# Mutating a nanobody against an alpha-glucosidase N-terminal domain-containing protein

A helix leucine, a greasy side chain among lysines and arginines, marks this site on an alpha-glucosidase N-terminal domain-containing protein. The binder is a 122-residue nanobody. All structures and outcomes are computed, and none is confirmed by experiment.

Target: MSLPLRITFENKDYTYSVLTRNIDKDTKEIKISLQGEELTLIQRSTKEWDCPEQTVGDNHGLIKAIGKNIALRYRL

Starting nanobody: QVQLVESGGGVVQAGGSLRLSCAASGSVFRIDDAAWYRQAPGNVRRLVAAILGDGKTTNYEDSVRGRFTISRDNAENTVSLQMNSLKPEDTAIYYCNVDVEDSRTGKDYDSWGQGTQVTVSS

Backbone model:
Amino acid sequence: MSLPLRITFENKDYTYSVLTRNIDKDTKEIKISLQGEELTLIQRSTKEWDCPEQTVGDNHGLIKAIGKNIALRYRL
Amino acid sequence: QVQLVESGGGVVQAGGSLRLSCAASGSVFRIDDAAWYRQAPGNVRRLVAAILGDGKTTNYEDSVRGRFTISRDNAENTVSLQMNSLKPEDTAIYYCNVDVEDSRTGKDYDSWGQGTQVTVSS
């Protein structure tokens, strides 16, 4: 179903999965699994995705980088 | 209007190496996020590697990880893909895709190269 994807951020490798199916240019919410946690990315602009489900020990930079990589992978 | 110049494709034996290059022309355009995609006959264009303008983020398709290296040279406004240990299944047309920023207006453009053929023979 979903394939694990990898990203290198600040010289560290991370693995995540995209849970939302049928992503296209009209998609405004994308669910992912990162380190065992489900997060929802919301499109704020053509260049920026945000995660309102932030917790203590936030991964703001990593989550933004993941959003950009998803946009590149699905050509959003 | 930005022009992308791709180079470095060709025919190589399995196990060989090629280096693809993609340069944005025009002194006012700067490459931000950049990526290489590839498309084999009868298949959709798929992401191979990406390097973000933040200087912190890269990503590779699993099948090329450890063999391909994406890099950028901001002074030359160039993105490159070093392809080592090439396999016949790497045969495809490779396209660079870049977000370029016009430094005068701040406006961004999604630009594609024309495509360059890479053929890996066994």
């Amino acid at each position: 179903m979903s394939l694990p994807l990898r990203i290198t951020f600040e010289n560290k490798d991370y693995t995540y999965s995209v849970l939302t199916r049928n992503i296209d240019k009209d998609t405004k919410e994308i669910k992912i699994s990162l380190q065992g946690e489900e997060l929802t990315l919301i499109q704020r602009s053509t260049k920026e995705w945000d995660c309102p489900e932030q917790t203590v020990g936030d991964n703001h930079g990593l989550i933004k980088a993941i959003g950009k990589n998803i946009a590149l992978r699905y050509r959003l | 209007q930005v022009q992308l110049v791709e180079s470095g494709g060709g025919v190589v034996q399995a196990g060989g190496s090629l280096r693809l290059s993609c340069a944005a022309s025009g002194s006012v355009f700067r490459i931000d996020d950049a990526a290489w995609y590839r498309q084999a006959p009868g298949n959709v264009r798929r992401l191979v590697a990406a390097i973000l303008g933040d200087g912190k983020t890269t990503n590779y398709e699993d099948s090329v990880r450890g063999r391909f290296t994406i890099s950028r040279d901001n002074a030359e406004n160039t993105v490159s893909l070093q392809m080592n240990s090439l396999k016949p299944e790497d045969t495809a047309i490779y396209y660079c895709n870049v977000d370029v920023e016009d430094s005068r207006t701040g406006k961004d453009y999604d630009s594609w190269g024309q495509g360059t053929q890479v053929t890996v023979s066994s």

Numbering is sequential along each chain. The leucine, target L72, shares a helical surface with A65, K68, N69 and R73, beside a strand (R6–F9) and loop residues E10, N11, K47 and R75. Each mutant alters the working design, the best nanobody so far.

## 1. T57→W

Adding T57→W should make binding much weaker. This CDR2 threonine rests against target I7 and A65, where an indole probably lacks room, and the mutant cannot be placed reliably.

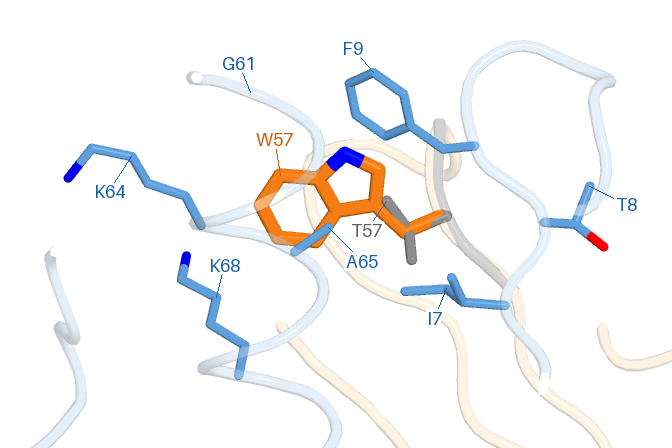
T57→W near target I7 and A65, with the old side chain gray, the new one orange and target residues blue. Throughout, dashed lines are the polar contacts of just the one model drawn; only those that persist from model to model count as bonds in the text.

## 2. L52→W

L52→W is expected to weaken binding greatly. The CDR2 leucine lies against target A65 and K68. With tryptophan the pose becomes uncertain, suggesting that a broad, rigid ring crowds the helix.

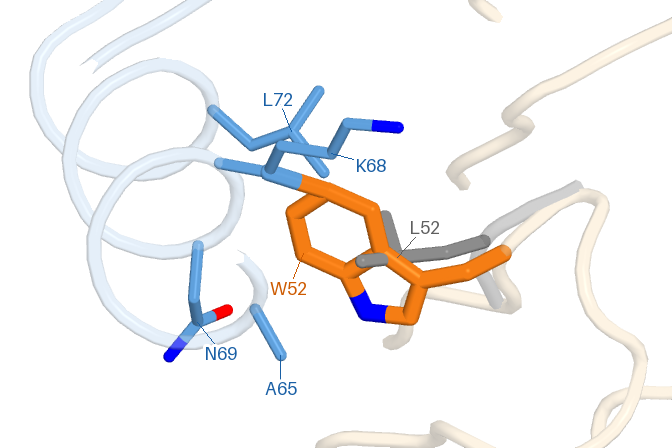
L52→W near target A65 and K68.

## 3. K56→F

Relative to the working design, K56→F weakens the predicted association. The CDR2 lysine touches target F9 and binds E10 through a salt bridge and a backbone hydrogen bond. Phenylalanine gives no dependable pose, perhaps because a ring suits this polar loop poorly.

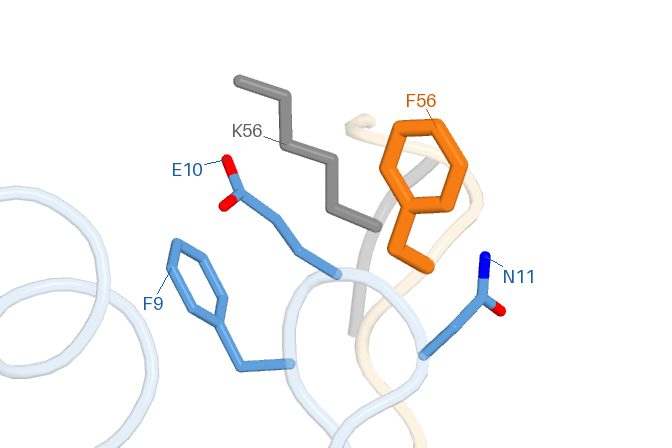
K56→F near target F9, E10 and N11.

## 4. D33→G

It would seem that D33→G leaves predicted affinity far lower. The CDR1 aspartate forms a salt bridge with target K68, and without it the pose is unresolved. Glycine offers no substitute contact and may loosen the loop.

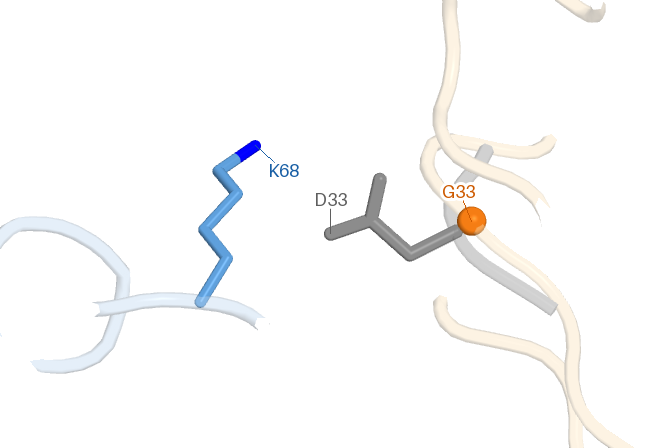
D33→G near target K68, with the mutant laid onto the earlier pose.

## 5. A35→M

Adding A35→M should make binding weaker. This CDR1 alanine only grazes target L72, yet methionine unsettles the modelled complex, so the gap is probably too small for it.

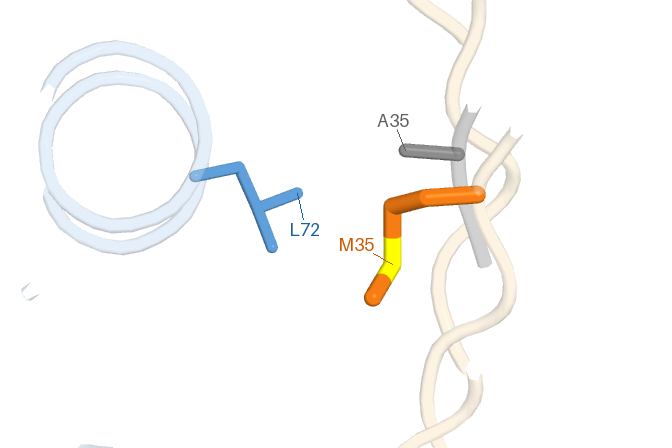
A35→M near target L72.

## 6. D33→E

D33→E is expected to weaken binding. Glutamate keeps the charge that pairs with target K68, but no reliable pose emerges. Its extra methylene may misplace the carboxylate.

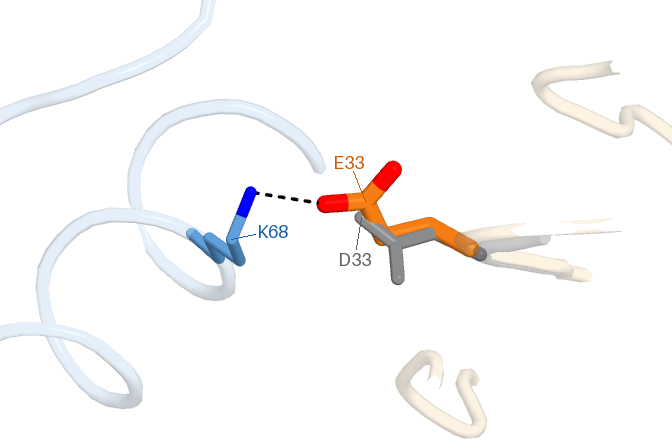
D33→E near target K68.

## 7. D33→T, A50→L, D54→W, T57→A

Together, these mutations greatly weaken the predicted association. They remove the charge facing target K68, trim the side chain against I7 and A65, and add bulk at CDR2 positions that brush N69 and L72 (binder 50) and F9 (binder 54). The pose is uncertain, and no single cause can be assigned.

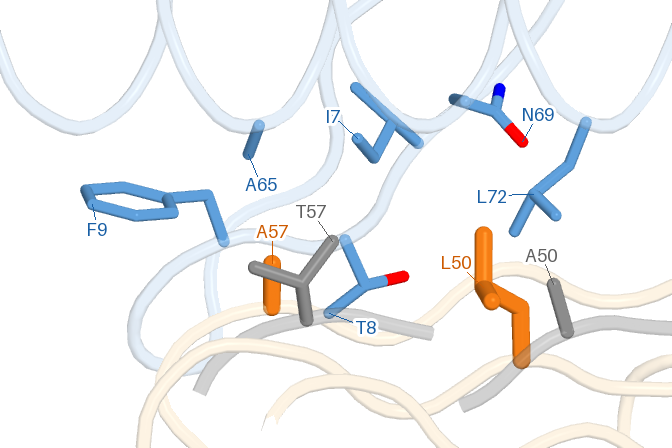
T57→A and A50→L near target I7, A65, N69 and L72.

## 8. N59→T

N59→T appears to leave predicted affinity higher. Like asparagine, this CDR2 threonine sits against target N69, but it adds a hydrogen bond to the R6 backbone. A short, hydroxyl-bearing side chain seems to suit the space between strand and helix. The mutant becomes the working design.

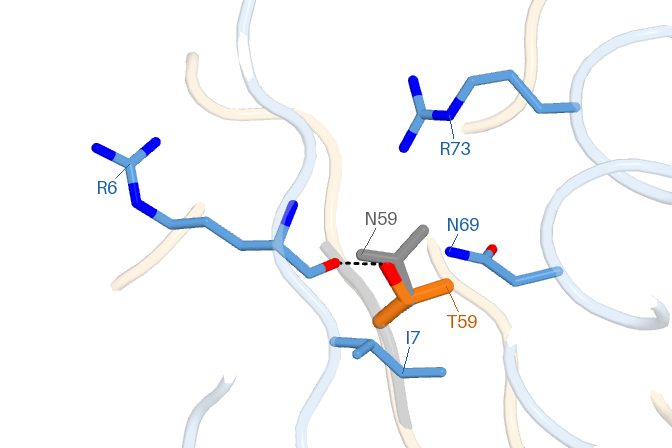
N59→T near target R6 and N69.

## 9. L52→M

Adding L52→M should make binding weaker. Methionine keeps the contact with target K68 but loses A65. Binder K56 also loses its salt bridge to E10, and binder T57 leaves A65, suggesting a shift in CDR2. Leucine stays.

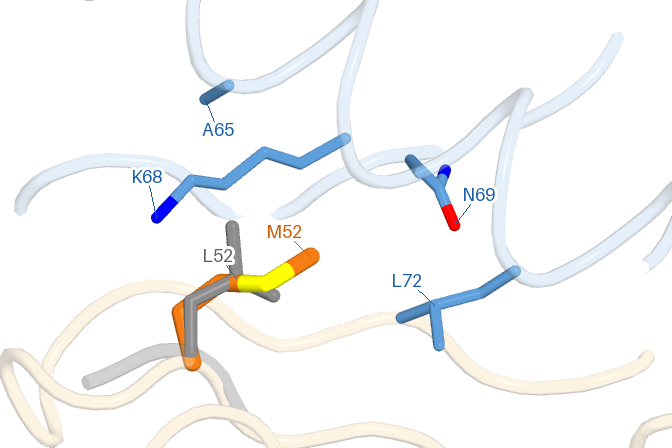
L52→M near target A65 and K68.

## 10. D33→W, K56→N, T58→Y, T59→S

This combination is expected to improve binding. Binder W33 trades the K68 salt bridge for packing against target K47, K68 and L72, where an indole can cover both leucine and the hydrocarbon stems of lysines. Binder N56 gives up the E10 salt bridge and F9 contact, but touches N11 and makes backbone hydrogen bonds to both E10 and N11.

In CDR2, Y58 keeps the backbone bond to target T8 and adds packing there. Binder S59 loses the R6 bond but touches I7 and hydrogen-bonds to N69, while binder T57 exchanges A65 for F9. No mutation can be credited alone, and all four enter the working design.

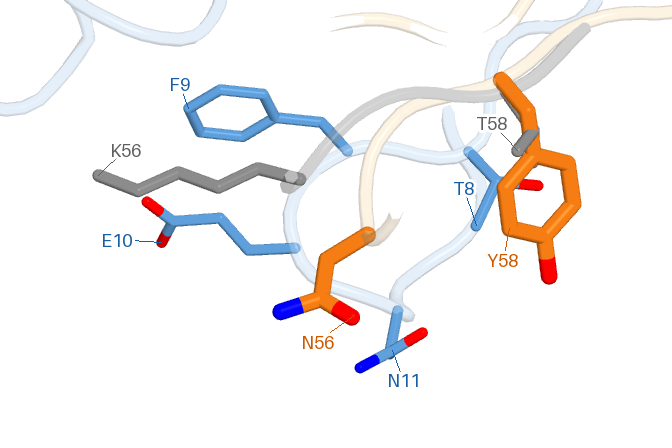
K56→N and T58→Y along target T8, F9, E10 and N11.

## 11. G53→S, T57→V, Y58→T, S59→N

Relative to the working design, this set greatly weakens the predicted association. Binder G53 has no lasting target contact, but the other mutations remove the hydroxyl beside target I7 and F9, the ring on T8 and the serine bonded to N69. No trustworthy pose remains to distinguish their effects.

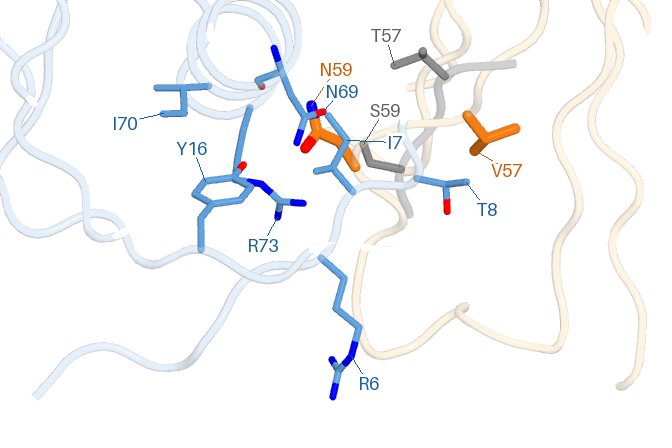
S59→N and T57→V near target I7, T8 and N69, with the mutant laid onto the earlier pose.

## 12. W33→D, Y58→T, S59→N, E101→K

It would seem that these mutations leave predicted affinity far lower. Binder D33 regains the K68 salt bridge at the cost of the indole's packing. Binder T58 keeps only its backbone bond to T8, N59 touches N69 without a hydrogen bond, and N56 parts from N11. In the framework, R45 stops packing against target R75 as W112 starts.

Position 101, in CDR3, makes no persistent contact with either residue. The three reversions therefore probably explain the loss, though their shares are unknown.

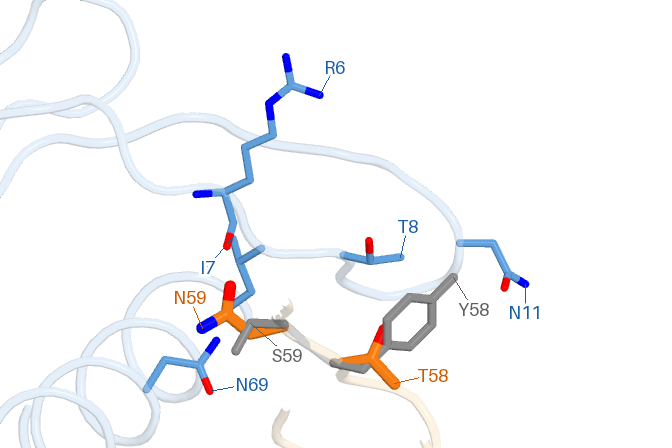
Y58→T and S59→N near target T8 and N69.

## 13. D32→L, N56→L, S59→D, D110→R

Adding these mutations should make binding much weaker. Binder D59 keeps the N69 hydrogen bond and gains a salt bridge with target R73, which also draws a backbone bond from binder Y60. Binder L56 retains both backbone bonds, resting on E10 instead of N11.

However, two acids near target lysines disappear: CDR1 D32, which skims K68, and CDR3 D110, which skims K47. Binder R110 now lies near target K68, and binder R65 near R73. Repulsion may outweigh the new bonds.

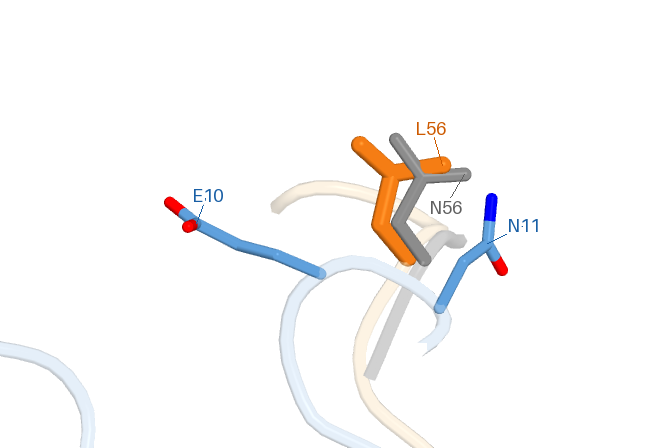
N56→L near target E10 and N11.

## 14. W33→E, L52→N, Y58→Q, S59→Y

This set is expected to weaken binding greatly. Polar side chains replace those covering target K47, A65, K68, L72 and T8, while a large ring replaces the serine beside N69. Lost packing and crowding are both plausible, but the pose is too uncertain to tell.

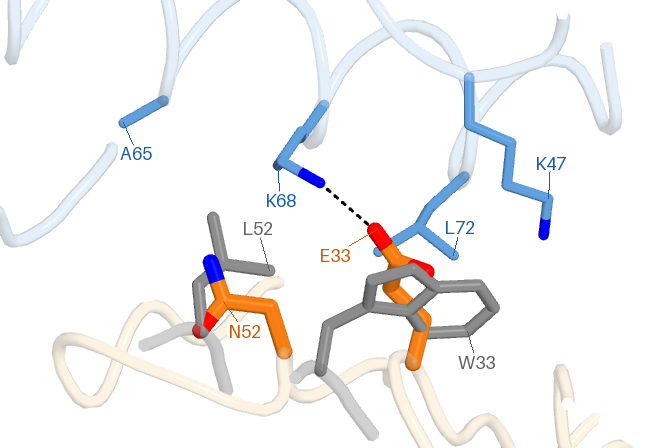
W33→E and L52→N near target K47, A65, K68 and L72.

## 15. L52→M

Relative to the working design, L52→M strengthens the predicted association. As in mutant 9, methionine keeps target K68 and loses A65, so its own contacts do not explain the gain. This time the E10 salt bridge and binder T57's contact with A65 are already absent, which may remove the earlier cost. The working design takes M52.

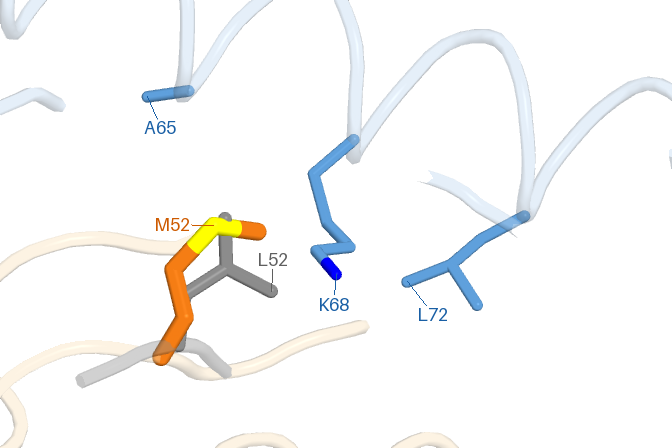
L52→M near target A65, K68 and L72.

## 16. A50→P, M52→Q, N56→P, Y58→K

These mutations appear to leave predicted affinity far lower, with no credible pose. Proline lacks an amide hydrogen and could disrupt the backbone pairing with target E10 and N11, or distort CDR2 beside L72. The side chains resting on K68 and T8 also change, so the cause is unresolved.

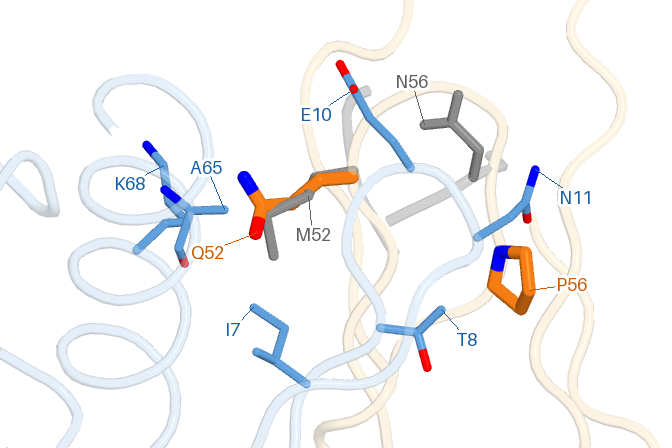
M52→Q and N56→P near target K68, E10 and N11, with the mutant laid onto the earlier pose.

## 17. N56→K

Adding N56→K should make binding about the same. Both residues touch target E10 and make backbone bonds to E10 and N11. Lysine also touches N11 but forms no salt bridge, suggesting that the backbone does most of the work here. Asparagine stays.

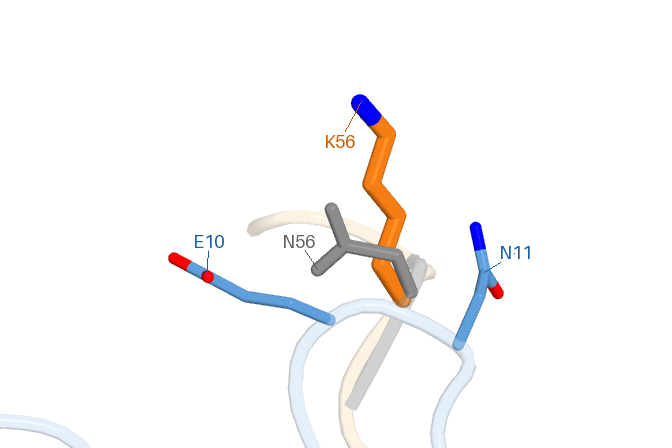
N56→K near target E10 and N11.

## What the predictions favor

The best design is mutant 15, predicted to bind far better than the start through a confidently modelled interface. It carries D33→W, L52→M, K56→N, T58→Y and N59→S.

Final nanobody: QVQLVESGGGVVQAGGSLRLSCAASGSVFRIDWAAWYRQAPGNVRRLVAAIMGDGNTYSYEDSVRGRFTISRDNAENTVSLQMNSLKPEDTAIYYCNVDVEDSRTGKDYDSWGQGTQVTVSS

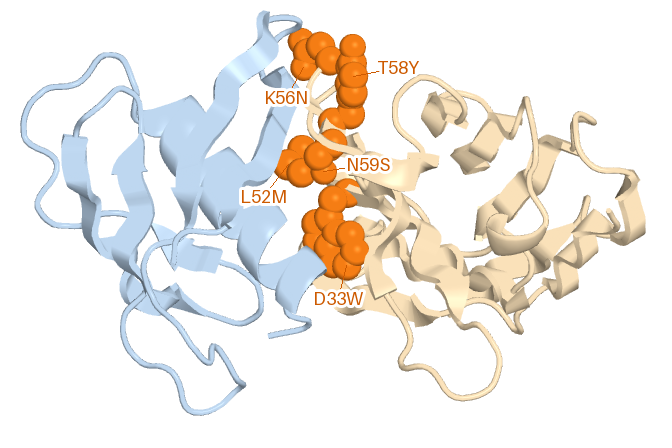
The final complex, with the target pale blue, the binder pale orange and side chains that differ from the start as orange spheres.

The predictions favor a CDR2 whose backbone pairs with target T8, E10 and N11 through binder positions 56 and 58. They support asparagine or lysine at 56, threonine at 57 against F9, and a small hydroxyl-bearing residue at 59 beside N69. Tyrosine at 58 and tryptophan at 33, covering T8 and K47, K68 and L72 respectively, are favored as part of a group. Position 52 suits an aliphatic side chain against K68, with leucine or methionine preferred according to its neighbors. Framework Y37 and L47, never mutated, hold target L72, R73 and R75.

The predictions disfavor tryptophan at 52 or 57, methionine at 35, phenylalanine at 56, and glycine or glutamate at 33. On weaker evidence from combined mutations, they also caution against proline in CDR2 and added positive charge near the target's lysines.